The starting design is a 113-residue nanobody with no settled position on its target, a glutaredoxin family protein from Planctomycetia. Every structure and effect described here comes from computational prediction, with nothing measured.

Starting binder: QVQLVESGGGLVQPGRSLRLSCAASGYTIRLPRMAWYRQAPGKQRELVASILLNTPRDYADSVKGRFTISRDNGKNTVYLQMNSLKPEDTAVYYCNVPLDNYWGQGTQVTVSS

Target: MNAHRSAIVYTRQGCHLCEEAEALLRGHGFRIEAVDIDCDRELQDRYGRCVPVVVIGGRERFRGRIDPILLRRLIAGLGL

Residues are numbered sequentially along each chain, not by an antibody scheme, and CDR1 to CDR3 are the binder's three recognition loops. Each round makes substitutions in the parent, the best design so far.

Round 1 changes asparagine 101 to histidine in CDR3. The variant seems, in the prediction, to bind about as strongly as the parent, which is kept. Neither polar side chain gives a dependable pose, so there are no contacts to interpret.

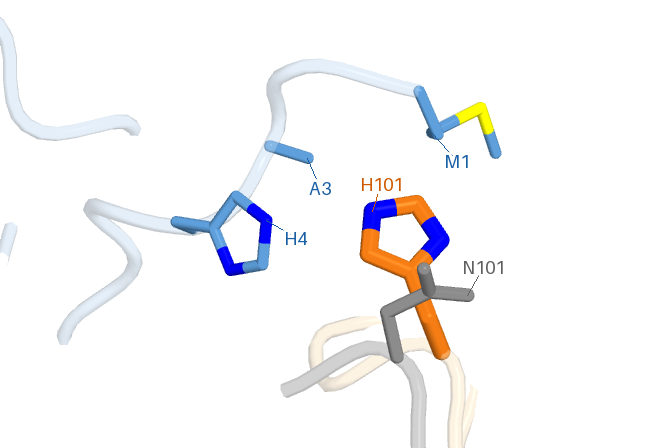
Asparagine 101 (old side chain, gray) to histidine (new, orange), with target Met1, Ala3 and His4 (blue). Only one of the repeated predictions is pictured each time, with dashes for its possible hydrogen bonds; the text counts only contacts that most of the models share.

Round 2 changes proline 56 to isoleucine in CDR2 and leucine 99 to asparagine in CDR3. This form is predicted to grip less tightly and is dropped. It gives up a backbone constraint and a hydrophobic side chain, but without a reliable pose neither loss can be blamed.

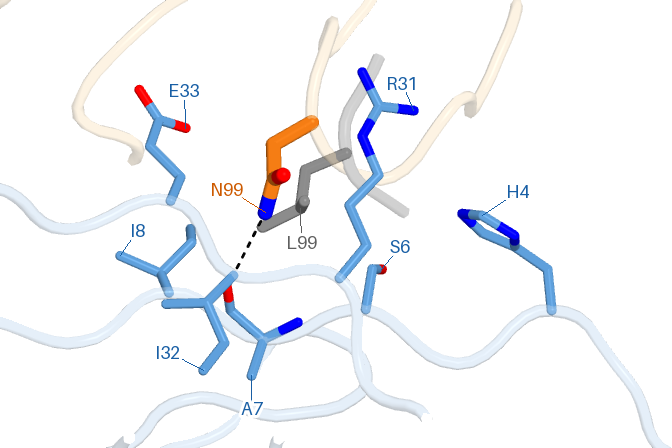
Leucine 99 to asparagine, with target Ser6, Ile8, Arg31 and Glu33.

Round 3 changes glycine 26 to histidine in CDR1 and aspartate 100 to threonine in CDR3. Predicted binding goes down, so the parent stays. The pair removes flexibility and a negative charge, though the placement remains too uncertain to show which matters.

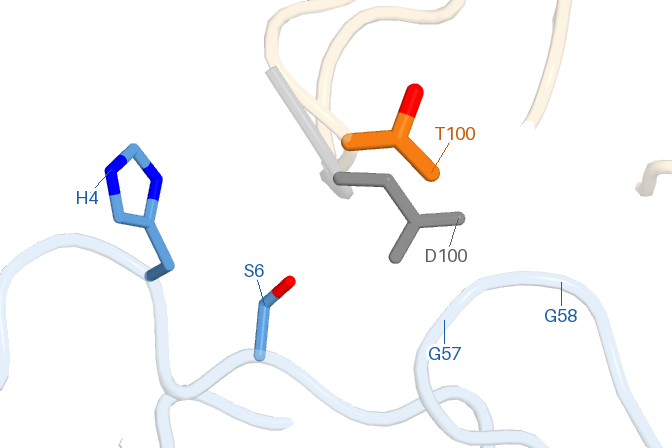
Aspartate 100 to threonine, with target His4, Ser6, Gly57 and Gly58.

Round 4 changes arginine 33 to tyrosine in CDR1. The modelled variant appears to bind less strongly and is set aside. Arginine's charge or reach may be useful here, but neither design docks clearly enough to identify a partner.

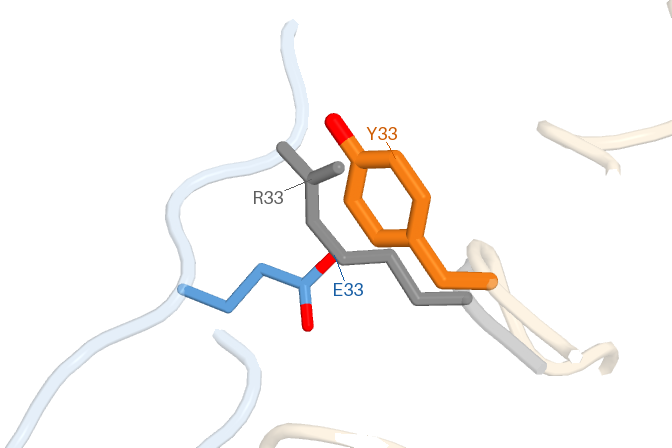
Arginine 33 to tyrosine, with target Glu33.

Round 5 changes isoleucine 29 to valine in CDR1 and leucine 52 to tyrosine in CDR2. This form is predicted to grip more tightly and becomes the parent. A defined pose emerges where there was none: Val29 rests against Val55 on a target strand, a natural hydrophobic pairing, while Tyr52 only skims the target strand from Glu33 to Asp36. Valine makes the firmer contact, but either substitution could be responsible.

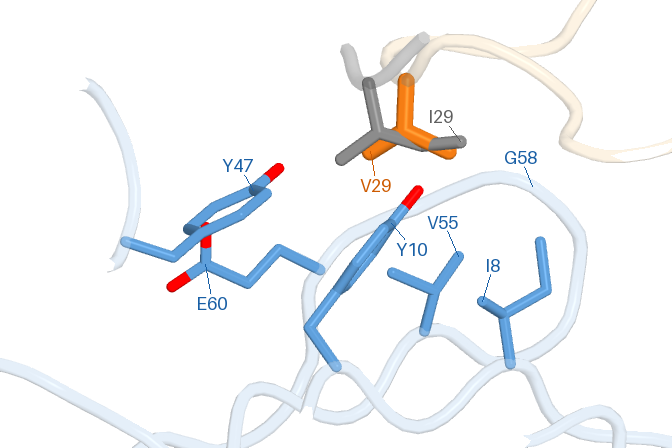
Isoleucine 29 to valine, with target Ile8, Tyr10, Tyr47 and Val55.

Round 6 changes threonine 28 to tyrosine and arginine 30 to proline, both in CDR1. Computed binding goes up, and both are carried forward. Position 28 keeps its backbone-to-backbone hydrogen bond with target Gly58, trading a second bond there for packing and a hydrogen bond with target Arg59.

Position 30 keeps its backbone bond to target Tyr10, gives up salt bridges with target Asp40 and Glu42, and settles against Arg46 on the target's helix. Aromatic rings sit well against arginine, and proline may stiffen the loop in a useful shape, though the two contributions cannot be separated.

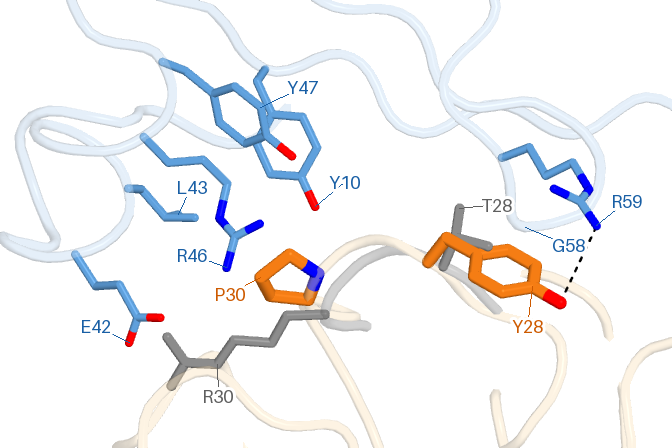
Threonine 28 to tyrosine and arginine 30 to proline, with target Tyr10, Arg46, Gly58 and Arg59.

Round 7 changes leucine 99 to isoleucine in CDR3. The variant is expected to bind more strongly and takes over as parent. Leucine already lies against target Ser6, Ile8, Arg31 and Glu33, with a backbone hydrogen bond to Arg31. Isoleucine keeps all this and adds contact with target Ile32 and a backbone bond to Ser6. The two side chains are the same size, so branching nearer the backbone probably fits these strands better.

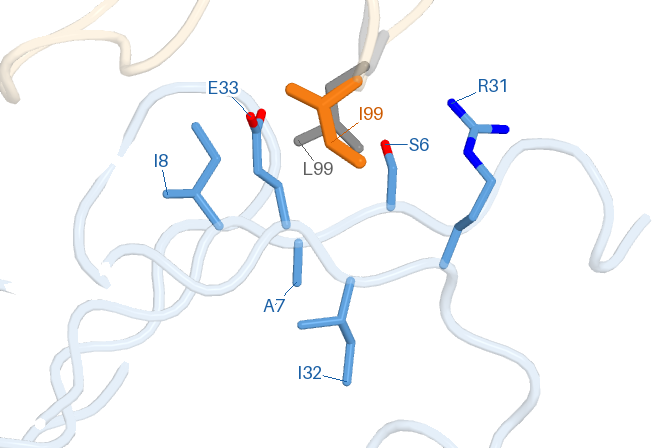
Leucine 99 to isoleucine, with target Ser6 to Ile8 and Arg31 to Glu33.

Round 8 changes arginine 33 to glutamine and isoleucine 99 back to leucine. This form is predicted to grip far less tightly and is dropped. Neutral glutamine loses arginine's salt bridge with target Glu33 and hardly reaches it. Leucine loses both backbone bonds and the packing against target Arg31 and Ile32. Elsewhere, binder Pro30 loses a contact the parent makes with target Leu43, although Tyr28 regains a hydrogen bond to target Arg59. Leucine is already known to be less favorable, and the missing charge pair likely adds to the cost.

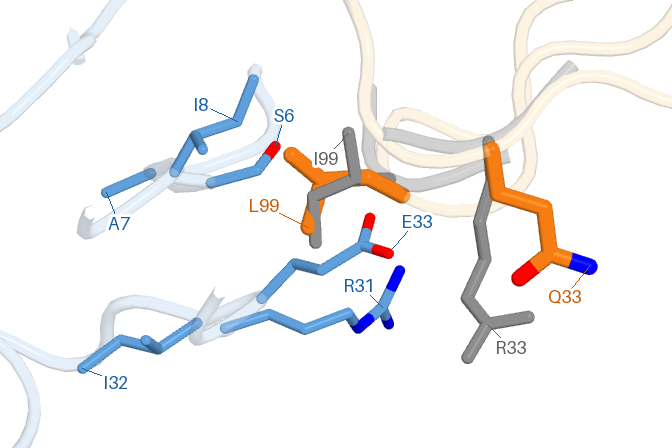
Arginine 33 to glutamine and isoleucine 99 to leucine, with target Ser6, Ile8, Arg31 and Glu33.

Round 9 changes asparagine 101 to threonine. Modelled binding falls, and asparagine stays. Both residues merely brush target Arg31, with threonine also grazing Asn2. Binder Pro30 again leaves target Leu43, suggesting a shift in pose, but the local contacts do not explain the decline.

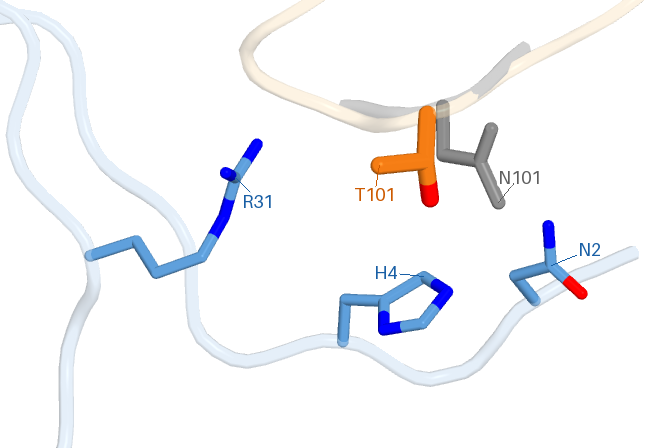
Asparagine 101 to threonine, with target Asn2, His4 and Arg31.

Round 10 changes tyrosine 28 to glutamine and proline 30 to phenylalanine. The variant is predicted to bind far less strongly and is discarded. Glutamine preserves tyrosine's contacts with target Gly58 and Arg59. Phenylalanine keeps the backbone bond to target Tyr10 but loses proline's packing against Leu43 and Arg46. That points toward position 30, although the pair cannot prove it.

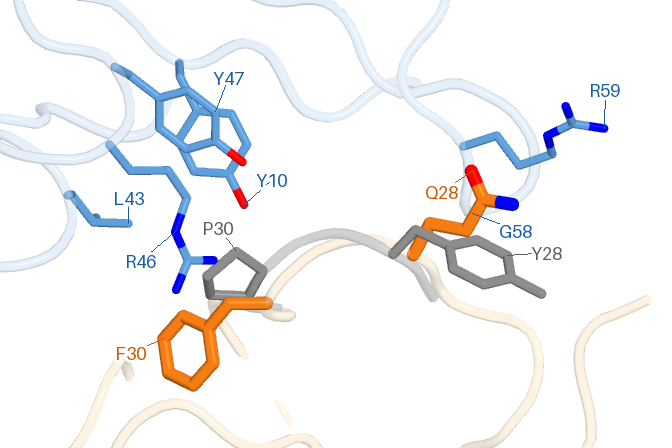
Tyrosine 28 to glutamine and proline 30 to phenylalanine, with target Tyr10, Leu43, Arg46 and Arg59.

Round 11 changes tyrosine 27 to phenylalanine in CDR1 and proline 98 to serine in CDR3. The computed grip is far looser, so the parent stands. In the parent, Tyr27 lies against target Gly58 and Pro98 just reaches target Arg31, whereas the variant has no trustworthy pose at all. The missing hydroxyl, a more flexible CDR3, or both could be the cause.

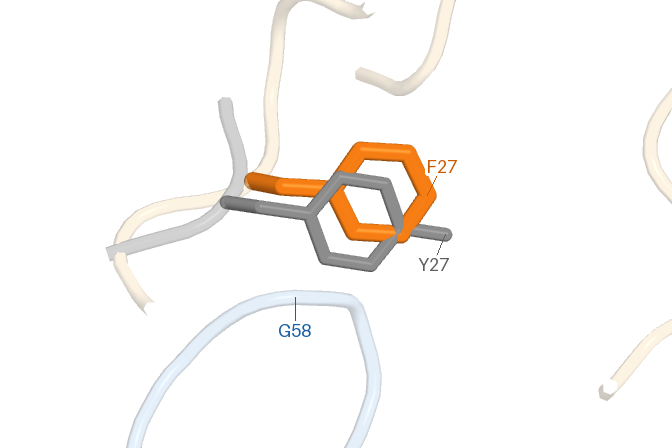
Tyrosine 27 to phenylalanine, with target Gly58.

Round 12 changes tyrosine 28 back to threonine and isoleucine 99 to valine. Predicted binding drops, and neither is kept. Position 28 holds on to target Gly58 and exchanges packing against Arg59 for hydrogen bonds with Arg46 and Glu60. Valine, one carbon smaller than isoleucine, loses target Ser6 and Ile32, and binder Pro30 slips off target Leu43. The new polar contacts apparently do not repay the lost packing.

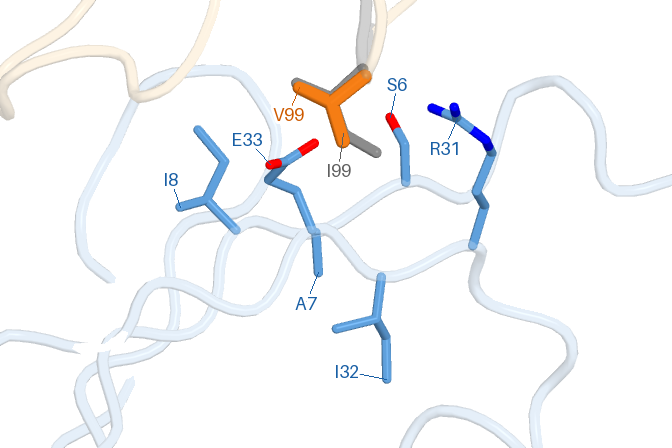
Isoleucine 99 to valine, with target Ser6 to Ile8 and Arg31 to Glu33.

Round 13 changes asparagine 54 to arginine in CDR2. The modelled variant seems to bind about as strongly as the parent, which is retained. Asparagine scarcely meets target Asp40, while arginine forms salt bridges with both Asp40 and Glu42. Such pairs may gain little overall, because the charges must shed water and a long side chain must hold still.

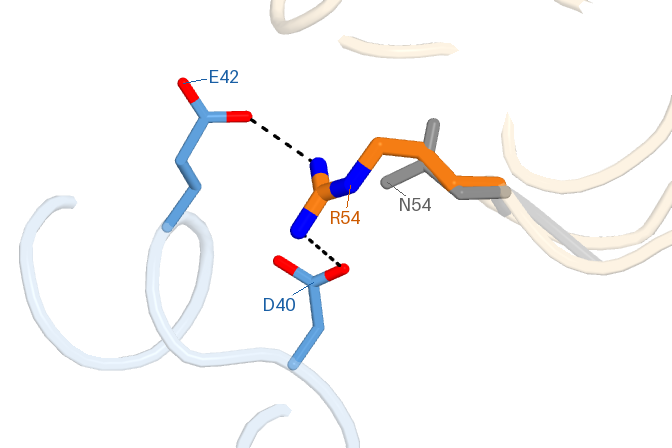
Asparagine 54 to arginine, with target Asp40 and Glu42.

Round 14 changes glycine 26 to aspartate and tyrosine 28 to threonine. This form is expected to grip less tightly and is dropped. Position 26 stays at the fringe, near target Gly58. Thr28 keeps the backbone bond to that glycine but loses the packing against target Arg59. As in round 12, this suggests the larger side chain helps, though neither round isolates it.

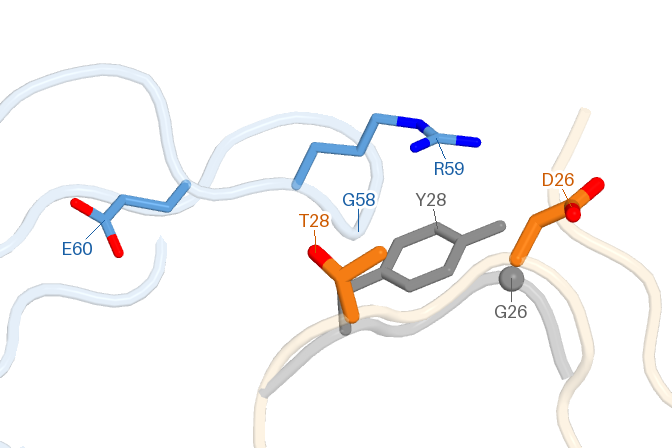
Glycine 26 to aspartate and tyrosine 28 to threonine, with target Gly58, Arg59 and Glu60.

Round 15 changes tyrosine 27 to arginine. Computed binding falls steeply, and tyrosine stays. A ring resting on target Gly58 gives way to a positive charge near target Arg59. Binder Tyr28 also loses its backbone bond to Gly58, and Ile99 its contact with target Glu33. Repulsion and lost packing plausibly unsettle both loops.

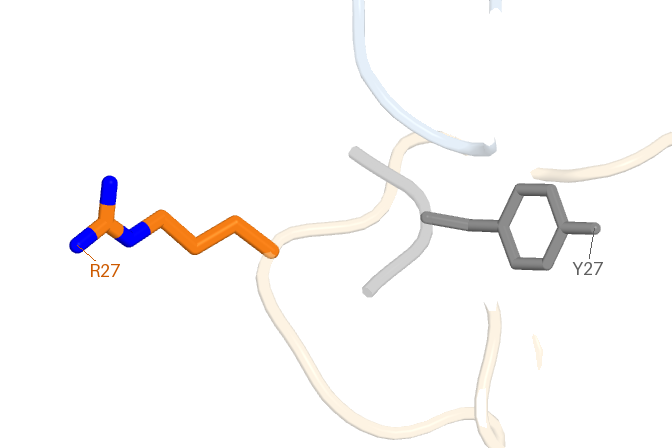
Tyrosine 27 to arginine, with the old binder laid onto the new pose and no target residue close enough to draw.

Round 16 changes leucine 31 to valine in CDR1 and leucine 53 to arginine in CDR2. The variant is predicted to bind less strongly and is set aside. Val31 makes firmer contact with target Ile8, Arg53 adds a salt bridge with target Asp40, and Tyr28 gains a hydrogen bond to target Arg59. However, position 53 leaves target Leu43, and Pro30 loses both Leu43 and Arg46. Uncovering the helix probably outweighs the gains.

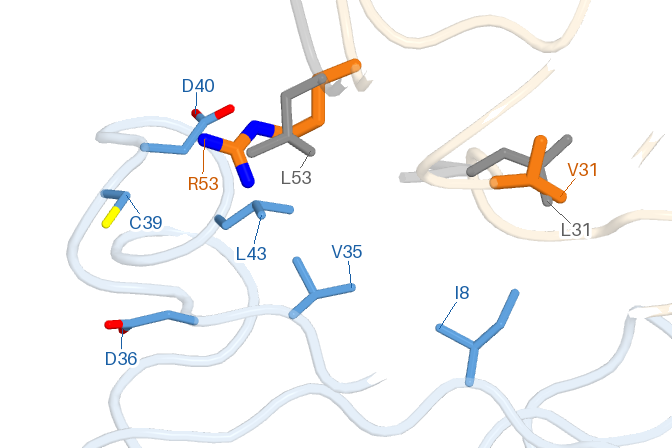
Leucine 31 to valine and leucine 53 to arginine, with target Ile8, Asp40 and Leu43.

Round 17 changes proline 98 to glycine. This form grips far less tightly in the prediction, so proline stays. Only a glancing contact with target Arg31 disappears, too little to explain the effect. More likely, proline's rigid ring positions the neighboring Ile99 in a way flexible glycine cannot, which would also fit the serine result in round 11.

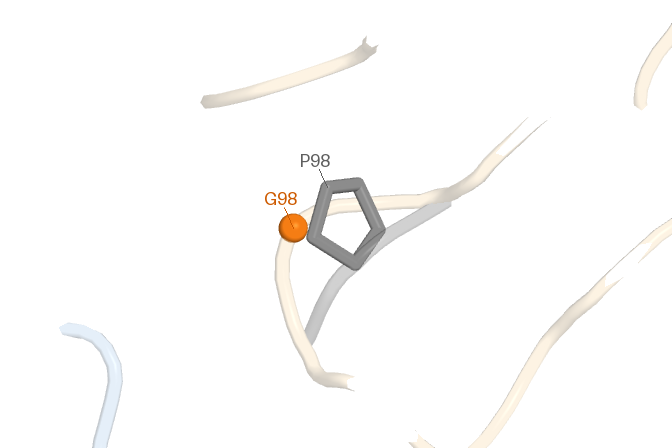
Proline 98 to glycine, with no target residue close enough to draw.

Round 18 changes isoleucine 99 to phenylalanine. Predicted binding goes down sharply, and the parent is kept. The ring touches all of isoleucine's partners plus target Ala7, but both backbone bonds, to target Ser6 and Arg31, vanish. Its bulk may hold the loop's backbone away from the strands.

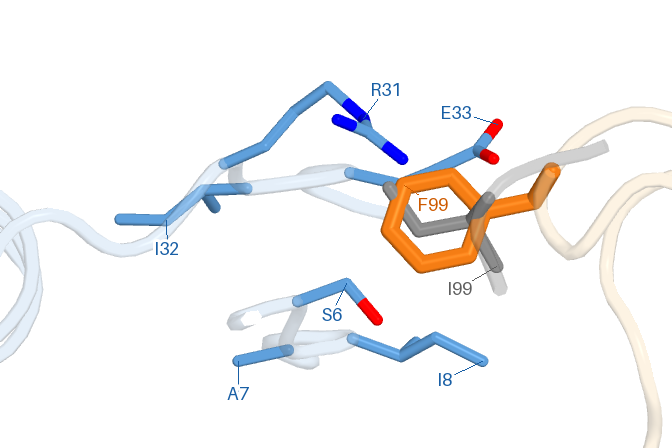
Isoleucine 99 to phenylalanine, with target Ser6 to Ile8 and Arg31 to Glu33.

Round 19 changes proline 30 to phenylalanine on its own. The variant is expected to bind far less strongly and is discarded. The backbone bond to target Tyr10 survives, but the packing against Leu43 and Arg46 goes. This substitution alone is therefore enough for a large loss like that of round 10, probably because compact, rigid proline fits against the helix where a bulky ring does not.

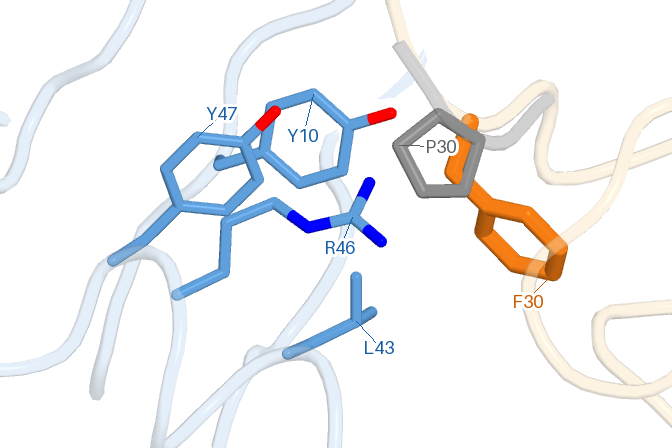
Proline 30 to phenylalanine, with target Tyr10, Leu43, Arg46 and Tyr47.

The best design comes from round 7 and differs from the start at Tyr28, Val29, Pro30, Tyr52 and Ile99. Its predicted binding is far better than the start's, with moderate confidence in the modelled interface.

Final binder: QVQLVESGGGLVQPGRSLRLSCAASGYYVPLPRMAWYRQAPGKQRELVASIYLNTPRDYADSVKGRFTISRDNGKNTVYLQMNSLKPEDTAVYYCNVPIDNYWGQGTQVTVSS

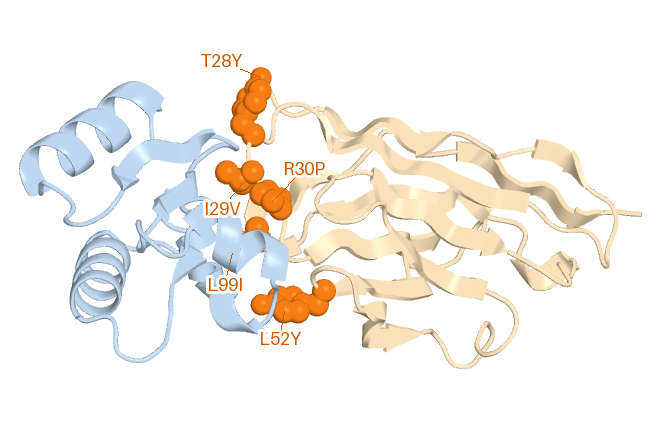
The final complex, with the target pale blue, the binder pale orange and the substituted side chains as orange spheres.

The predictions favor an interface carried mainly by CDR1 and CDR3. In CDR1, that means tyrosines at 27 and 28 against target Gly58 and Arg59, a small hydrophobic residue at 29 against target Tyr10 and Val55, and proline at 30 against the helix. Binder Pro32 covers target Ile8, Glu33 and Val35, and a positive Arg33 pairs with that glutamate. From CDR2, hydrophobic Leu53 helps cover target Leu43. In CDR3, the preference is for rigid Pro98 followed by isoleucine at 99, whose shape allows both packing and backbone bonds, while Asp100 hydrogen-bonds to target Ser6. Some of these choices rest only on contacts or paired substitutions.

The predictions argue against bulky rings at binder positions 30 and 99, a positive charge at 27, loss of arginine at 33 and flexibility at 98. They offer no clear reward for extra salt bridges to target Asp40 and Glu42, favoring close packing and intact backbone hydrogen bonds instead.